Engineer: The target is an antitoxin Xre/MbcA/ParS toxin-binding domain-containing protein from Alphaproteobacteria, possibly just one domain: MMAEQRQERDEAAEPEIPAAEMQRIVRDMMDRQYRQVLDEPVPALGDKTPRQAVRTKAGRAQVVEWLKYLENGTAKSGNEQMAGYSFAWMWEELGAAGLRQ

The starting design is an antibody Fv: VH: QVQLQESGPGLVKPSETLSLTCTVSGGSISSSYDLWGWIRQPPGKGLEWIGSILSLGLTNYNPSLKSRVTISVDTSKNQFSLKMNSMTAADTAVYYCARIKLVYLPTGGSSSIFERIYWGQGTLVTVSS VL: QSALTQPPSVSGAPGQRVAISCTGSSANDALSYGVHWYQQLPRTAPKLLIYGRDKRPSGVPDRFSGSQSGTSASLVITGLQPEDEADYFCQSHLDSYYEMVFGTGTKVTVL

Structure prediction before any mutation:
Amino acid sequence: MMAEQRQERDEAAEPEIPAAEMQRIVRDMMDRQYRQVLDEPVPALGDKTPRQAVRTKAGRAQVVEWLKYLENGTAKSGNEQMAGYSFAWMWEELGAAGLRQ
Amino acid sequence: QVQLQESGPGLVKPSETLSLTCTVSGGSISSSYDLWGWIRQPPGKGLEWIGSILSLGLTNYNPSLKSRVTISVDTSKNQFSLKMNSMTAADTAVYYCARIKLVYLPTGGSSSIFERIYWGQGTLVTVSS
Amino acid sequence: QSALTQPPSVSGAPGQRVAISCTGSSANDALSYGVHWYQQLPRTAPKLLIYGRDKRPSGVPDRFSGSQSGTSASLVITGLQPEDEADYFCQSHLDSYYEMVFGTGTKVTVL
Repeated sequence: MMAEQRQERDEAAEPEIPAAEMQRIVRDMMDRQYRQVLDEPVPALGDKTPRQAVRTKAGRAQVVEWLKYLENGTAKSGNEQMAGYSFAWMWEELGAAGLRQ
Repeated sequence: QVQLQESGPGLVKPSETLSLTCTVSGGSISSSYDLWGWIRQPPGKGLEWIGSILSLGLTNYNPSLKSRVTISVDTSKNQFSLKMNSMTAADTAVYYCARIKLVYLPTGGSSSIFERIYWGQGTLVTVSS
Repeated sequence: QSALTQPPSVSGAPGQRVAISCTGSSANDALSYGVHWYQQLPRTAPKLLIYGRDKRPSGVPDRFSGSQSGTSASLVITGLQPEDEADYFCQSHLDSYYEMVFGTGTKVTVL
């Protein structure tokens, strides 16, 4: 079998995923990942989970800065599918939506 | 043509951390929508997907392994890596790195997406004292 | 991770037909996204055999065929040949292409 040539030919001939489908896949992956992060220790929050940190005034301020850091990071990622991702649901989930700029 | 080569230790002691690297040649990790993943196979047994990473750090992990697995990308070296903590004898397996291309499949008026896997050569990792 | 269930082994004489089942569980929707089949020869990485339920990549003989109905899929090998002795795995996804799931594997023995 001419696997190397066949593999390259198959790759080149296969249709590109439509941009809308790729965007949906990336959004769903990001939603899933960040829902899990809400219950995991985050170093920027003193190794508290976001749900733990938001319970105090000081921790809530740290969570706000952390959420802004996430938004800025994805906006600058260079991956256009990730750059359009909305973190609005995380602000709502943490009761911090009124603090979002 | 994209090629994948695993590197790392073949022997790991129990409780230690496995660290494997996959070097990608013939294409760039950072310029595609491909997923870059790790799949393992214990000797004489089936395949198990460990996790995948989209080029700039979006990860998805097998839930049964997530607590001890980290996959990362080094774009400057065109490499991606697996770290797996707290290794036990049950983790002895051939470890494959993989390029996972999402392919659009038109089928008779409907369509679906298939993950086409391009496998590395595989590297045996034995966990033994 | 949940696995797709396959029989551990099947066997047949040269020229015979063998079939390998791949079954999802009621606890997941893995087979909703189509099933792919791989052939694995000893000490090699798996090779794609069937994709999208029933499609053959170029170079795969037409004696290999796939089908899917509900939560069950099947790989059929007709005209069994000695070189078909290998391990065969099904593969699908959970959660809209996020989590790969593989079958438990079937060893085909050619008598």

How does it sit?

Analyst: Every structure and effect here is computed, not measured. H: and L: mark the heavy and light chains, each numbered sequentially; unprefixed residues are the target's. CDR-H3 spans acidic Asp10, Glu11 and Glu14 and nonpolar Ile17, Pro18, Met22 and Ile25. CDR-H2 lies against helical Met29, Met30 and Gln33, while CDR-L3 reaches Arg32.

Engineer: Are H:Gly57 to Thr and L:Ser96 to Arg likely to reinforce the interaction?

Analyst: Yes, it is predicted to be reinforced, and this becomes the parent sequence. In CDR-L3, the serine has no steady partner, whereas arginine reaches Asp28 and forms a salt bridge. In CDR-H2, threonine only grazes Gln33, as glycine does, plus Met82. Either change could be responsible.

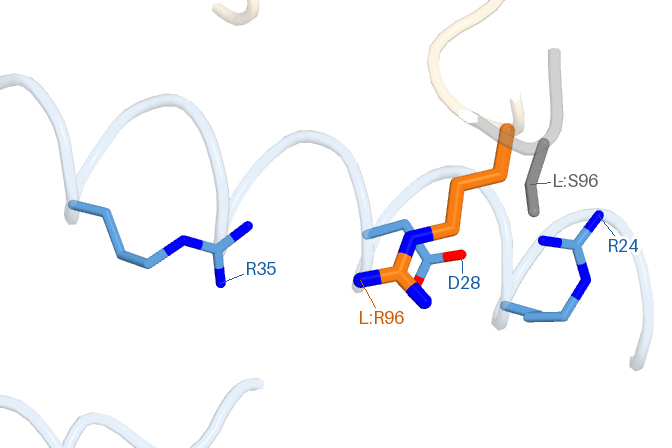
L:Ser96 to Arg near Arg24, Asp28 and Arg35, with the old side chain gray, the new orange and target residues blue. Here and below, any dashes link polar atoms that lie close in one sampled model; the text goes by what most predictions agree on, which may be fewer bonds.

Engineer: What is your verdict on H:Ser55 to Thr with L:Arg96 to Leu?

Analyst: Unfavourable; predicted binding goes down, so the parent stays. Threonine in CDR-H2 rests against Asn79 and Met82 but lacks serine's hydrogen bond to Asn79. Leucine cannot pair with Asp28 and finds no other partner. The two losses cannot be weighed separately.

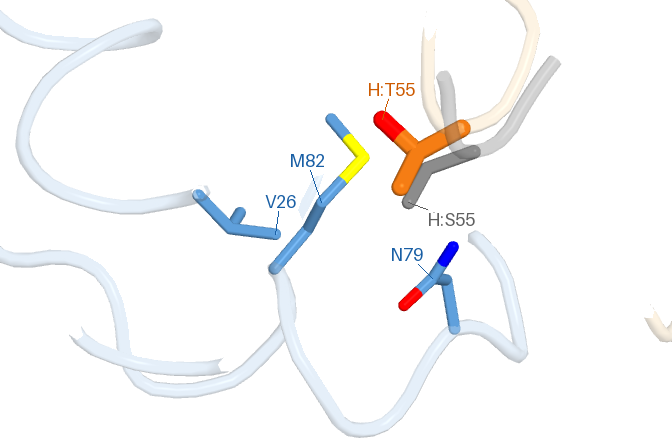
H:Ser55 to Thr beside Val26, Asn79 and Met82.

Engineer: Do H:Tyr33 to Ile and H:Ile117 to His make a better or a worse binder?

Analyst: A worse one, by prediction, and both are dropped. Isoleucine in CDR-H1 keeps tyrosine's contact with Met22, and neither residue at H:117 engages the target. Glu11 trades its salt bridge with H:Arg116 for one with H:Arg99. These contacts offer no clear explanation.

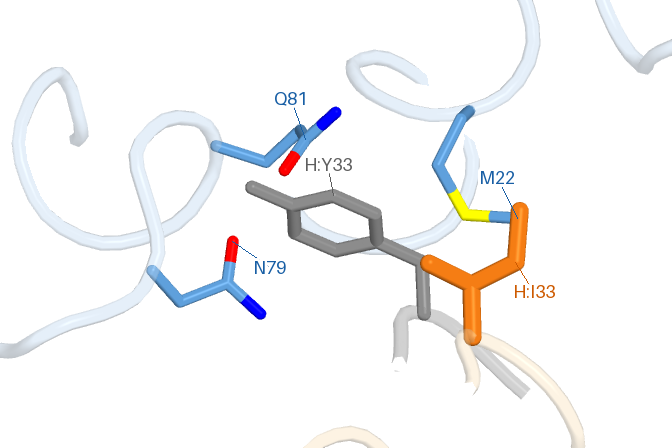
H:Tyr33 to Ile near Met22, Asn79 and Gln81.

Engineer: Is the binder worse than the parent sequence after H:Leu102 to Glu and H:Tyr104 to Leu?

Analyst: Yes, it is predicted to bind far worse, so neither is kept. In the parent, both CDR-H3 residues cover Ile17, and the tyrosine also covers Pro18. The variant cannot be placed reliably, so its contacts are unknown. Losing a ring while putting a charge against this nonpolar patch is plausibly costly.

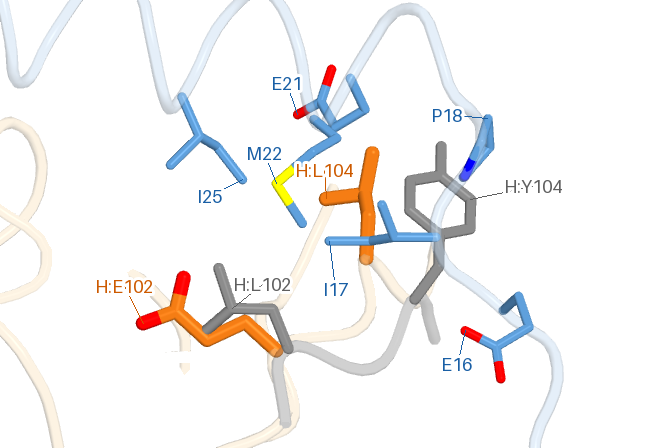
H:Leu102 to Glu and H:Tyr104 to Leu, laid onto the parent's pose near Ile17, Pro18, Glu21, Met22 and Ile25.

Engineer: Would H:Ser55 to Leu and H:Pro106 to Arg strengthen the interaction?

Analyst: Yes, it is likely strengthened, giving a new parent sequence. Leucine gives up serine's hydrogen bond but adds Val26 to its contacts with Asn79 and Met82, and H:Tyr33 now bonds to Asn79. In CDR-H3, neither residue at H:106 holds onto the target. Fuller nonpolar packing is a plausible cause, though the leucine is not tested alone.

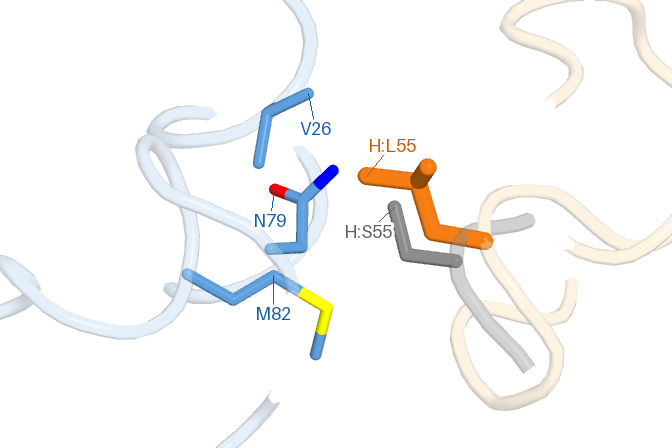
H:Ser55 to Leu beside Val26, Asn79 and Met82.

Engineer: How would you judge H:Arg116 to His?

Analyst: Neutral; computed binding is flat, and the parent stands. This CDR-H3 arginine forms salt bridges with Glu11 and Glu14. Histidine hydrogen-bonds to Glu14 instead, as does H:Tyr118, which suggests hydrogen bonds can stand in for charge pairing here.

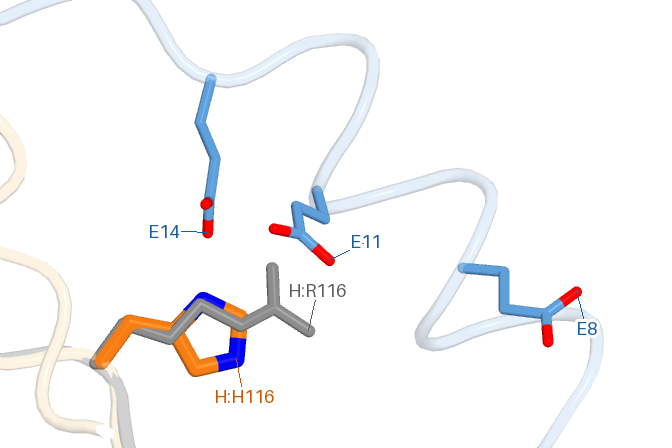
H:Arg116 to His near Glu8, Glu11 and Glu14.

Engineer: Is the binder better or worse with H:Ile113 to Thr and H:Tyr118 to Phe?

Analyst: Neither; it stays comparable in the prediction, and the parent is retained. Both sit in CDR-H3. Isoleucine has no steady contact in this parent, and threonine merely brushes Ile17 and Glu21. Phenylalanine settles against Glu11, which tyrosine only skims, so the hydroxyl seems dispensable.

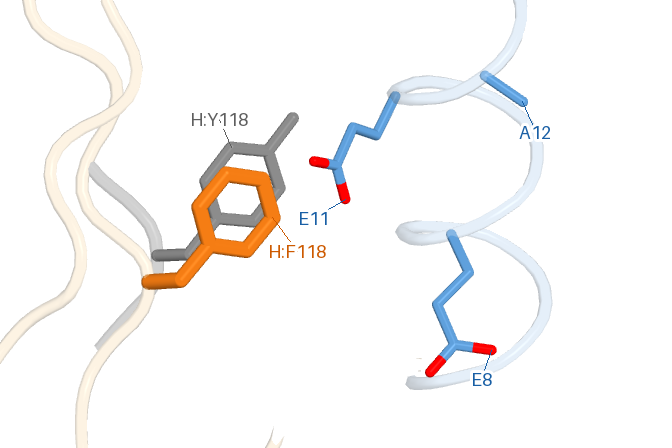
H:Tyr118 to Phe near Glu8, Glu11 and Ala12.

Engineer: Do H:Leu54 to Trp and H:Leu58 to Phe leave it worse than the parent sequence?

Analyst: Yes, modelled binding is worse, and both are discarded. Tryptophan adds Val26 to leucine's Met29 contact. Phenylalanine keeps Met30 and leaves Met29 for Gln33, Tyr34 and Met82. However, the hydrogen bonds from H:Thr57's backbone to Gln33 and from H:Asn60 to Arg32 disappear. The combined bulk may shift CDR-H2 on the helix.

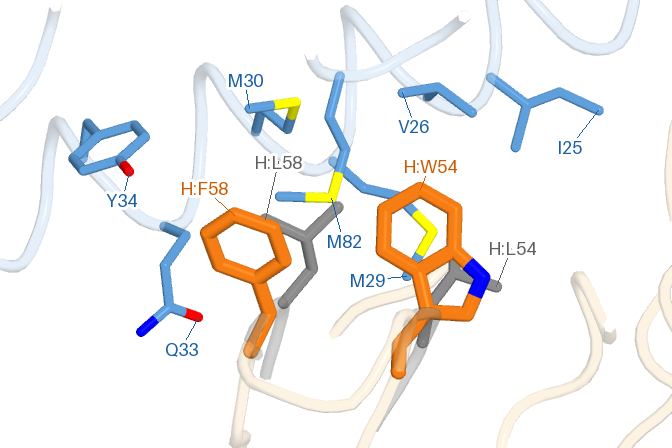
H:Leu54 to Trp and H:Leu58 to Phe among Val26, Met29, Met30, Gln33, Tyr34 and Met82.

Engineer: Is the interaction likely to be reinforced by H:Leu55 to Asn and H:Tyr118 to Arg?

Analyst: No, it is likely undermined, so the parent holds. Asparagine hydrogen-bonds to Gln81 but abandons leucine's packing against Val26, Asn79 and Met82, and H:Tyr33 loses its bond to Asn79. Arginine turns a glancing contact with Glu8 into a salt bridge. The new polar contacts apparently fail to replace the packing, though neither change is isolated.

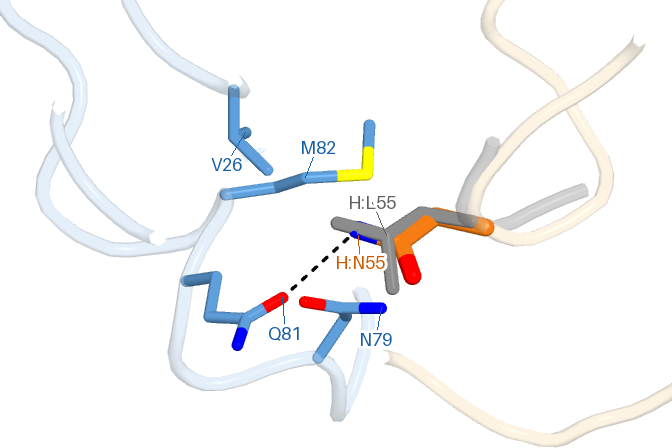
H:Leu55 to Asn near Val26, Asn79, Gln81 and Met82.

Engineer: What verdict would you give H:Leu54 to Phe?

Analyst: Favourable; predicted binding goes up, and this is now the parent sequence. Leucine lies against Met29, whereas the ring spans Ile25, Val26 and Met29. L:Tyr98 also closes onto Met29. As a lone change it earns the credit, probably by covering more of this hydrophobic helix face without the bulk of the earlier tryptophan and phenylalanine pair.

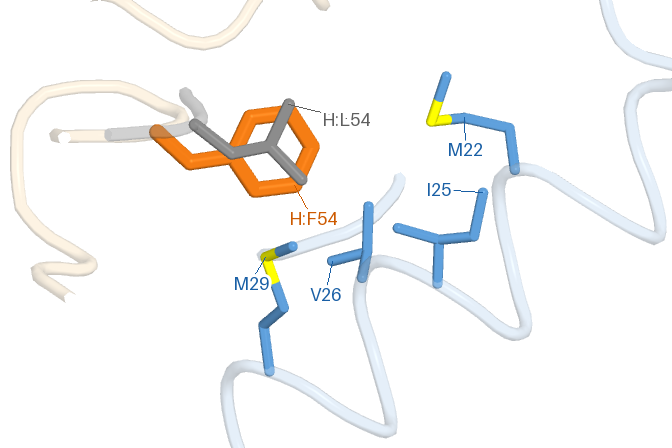
H:Leu54 to Phe beside Met22, Ile25, Val26 and Met29.

Engineer: Do H:Val103 to Gly and L:Arg96 to Asp make it better or worse?

Analyst: Neither; expected binding is comparable, and the parent is unchanged. In CDR-H3, valine's packing against Glu14 dwindles to a light touch on Glu14 and Ile17. Aspartate loses the Asp28 salt bridge. The contacts do not explain this tolerance, but it cautions against crediting that bridge for the first two rounds' results.

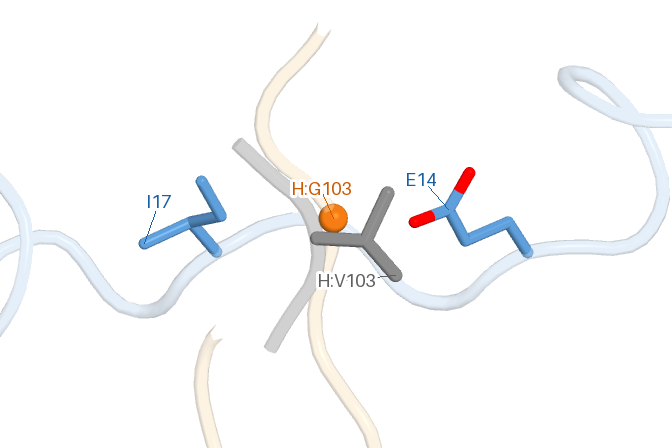
H:Val103 to Gly near Glu14 and Ile17.

Engineer: Is it a worse binder than the parent after H:Tyr118 to Leu?

Analyst: No, it is predicted to bind about the same, and tyrosine stays. Leucine leaves Glu11 and only grazes Gln7. H:Arg116 moves against Glu11, while H:Lys101 loses its salt bridge with Glu14. The ring appears unnecessary here.

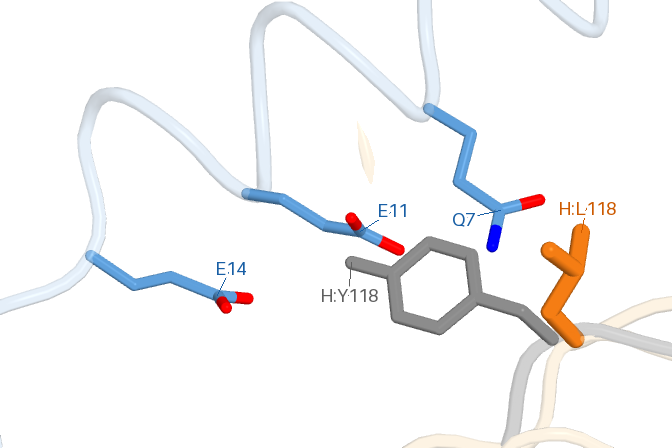
H:Tyr118 to Leu near Gln7, Glu11 and Glu14.

Engineer: Would H:Leu55 to Phe reinforce the interaction?

Analyst: No, it is likely weakened, so leucine remains. The ring keeps Val26, Asn79 and Met82 and adds Gln81. But H:Tyr33 loses Gln81 and its hydrogen bond to Asn79, and H:Phe54 loses Ile25. Phenylalanine probably crowds its neighbours in a space that suits leucine.

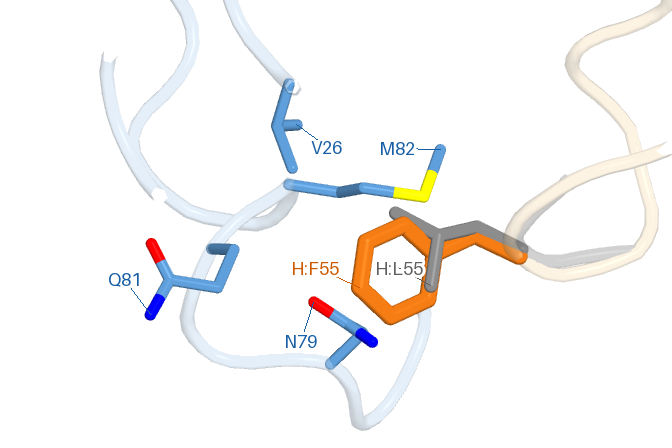
H:Leu55 to Phe beside Val26, Asn79, Gln81 and Met82.

Engineer: How do you rate H:Thr57 to Glu with H:Tyr104 to Leu?

Analyst: Unfavourable; computed binding falls, and neither is kept. Glutamate rests against Met82, but both H:57 and H:Thr59 lose a hydrogen bond to Gln33. Leucine retains Pro18 while letting go of Ile17 and Glu21. Either loss could matter.

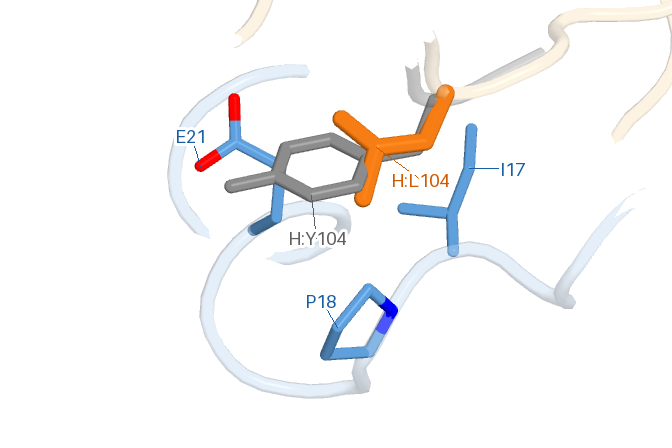
H:Tyr104 to Leu near Ile17, Pro18 and Glu21.

Engineer: Does H:Tyr104 to Phe make a better or a worse binder?

Analyst: Neither; predicted binding is comparable, so tyrosine stays. Phenylalanine covers Ile17, Pro18 and Glu21 just as tyrosine does, suggesting that the ring does the work and the hydroxyl adds little.

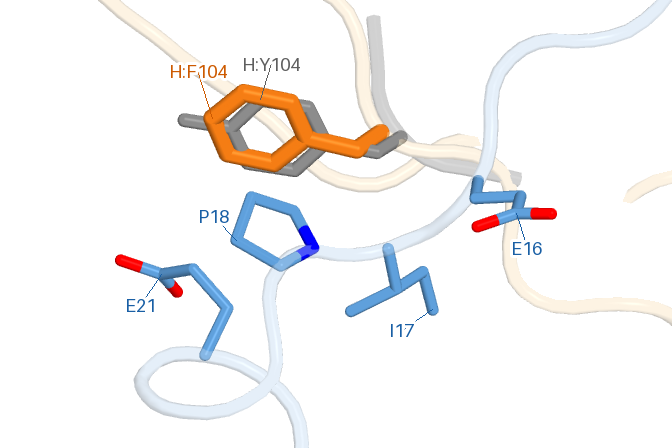
H:Tyr104 to Phe near Glu16, Ile17, Pro18 and Glu21.

Engineer: Which design comes out best overall?

Analyst: The one carrying H:Leu54 to Phe, H:Ser55 to Leu, H:Gly57 to Thr, H:Pro106 to Arg and L:Ser96 to Arg. It is predicted to bind far better than the start, with a confidently modelled interface: VH: QVQLQESGPGLVKPSETLSLTCTVSGGSISSSYDLWGWIRQPPGKGLEWIGSIFLLTLTNYNPSLKSRVTISVDTSKNQFSLKMNSMTAADTAVYYCARIKLVYLRTGGSSSIFERIYWGQGTLVTVSS VL: QSALTQPPSVSGAPGQRVAISCTGSSANDALSYGVHWYQQLPRTAPKLLIYGRDKRPSGVPDRFSGSQSGTSASLVITGLQPEDEADYFCQSHLDRYYEMVFGTGTKVTVL

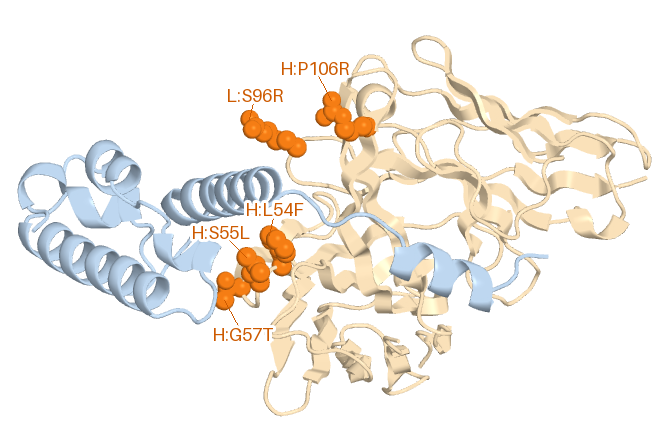
The final complex, with the target pale blue, the binder pale orange and side chains differing from the start as orange spheres.

Engineer: What does this target want from a binder?

Analyst: The predictions favour well-fitted hydrophobic packing from CDR-H2: phenylalanine at H:54 over Ile25, Val26 and Met29, and leucine at H:55 against Val26, Asn79 and Met82. Around these, they favour preserving the hydrogen bonds from H:Tyr33 to Asn79, H:Thr57 and H:Thr59 to Gln33, and H:Asn60 to Arg32. In CDR-H3, they point to an aromatic ring at H:104 over Ile17 and Pro18 and a nonpolar H:102, though that evidence comes from paired changes.

Basic residues complement Glu11, Glu14 and Asp28, but H:116 and L:96 can lose their salt bridges with little predicted cost, and H:118 accepts phenylalanine or leucine. The predictions argue against phenylalanine at H:55 and against enlarging H:54 and H:58 together. Less certainly, they discourage a small polar residue at H:55, glutamate at H:57 or H:102, and leucine at H:104.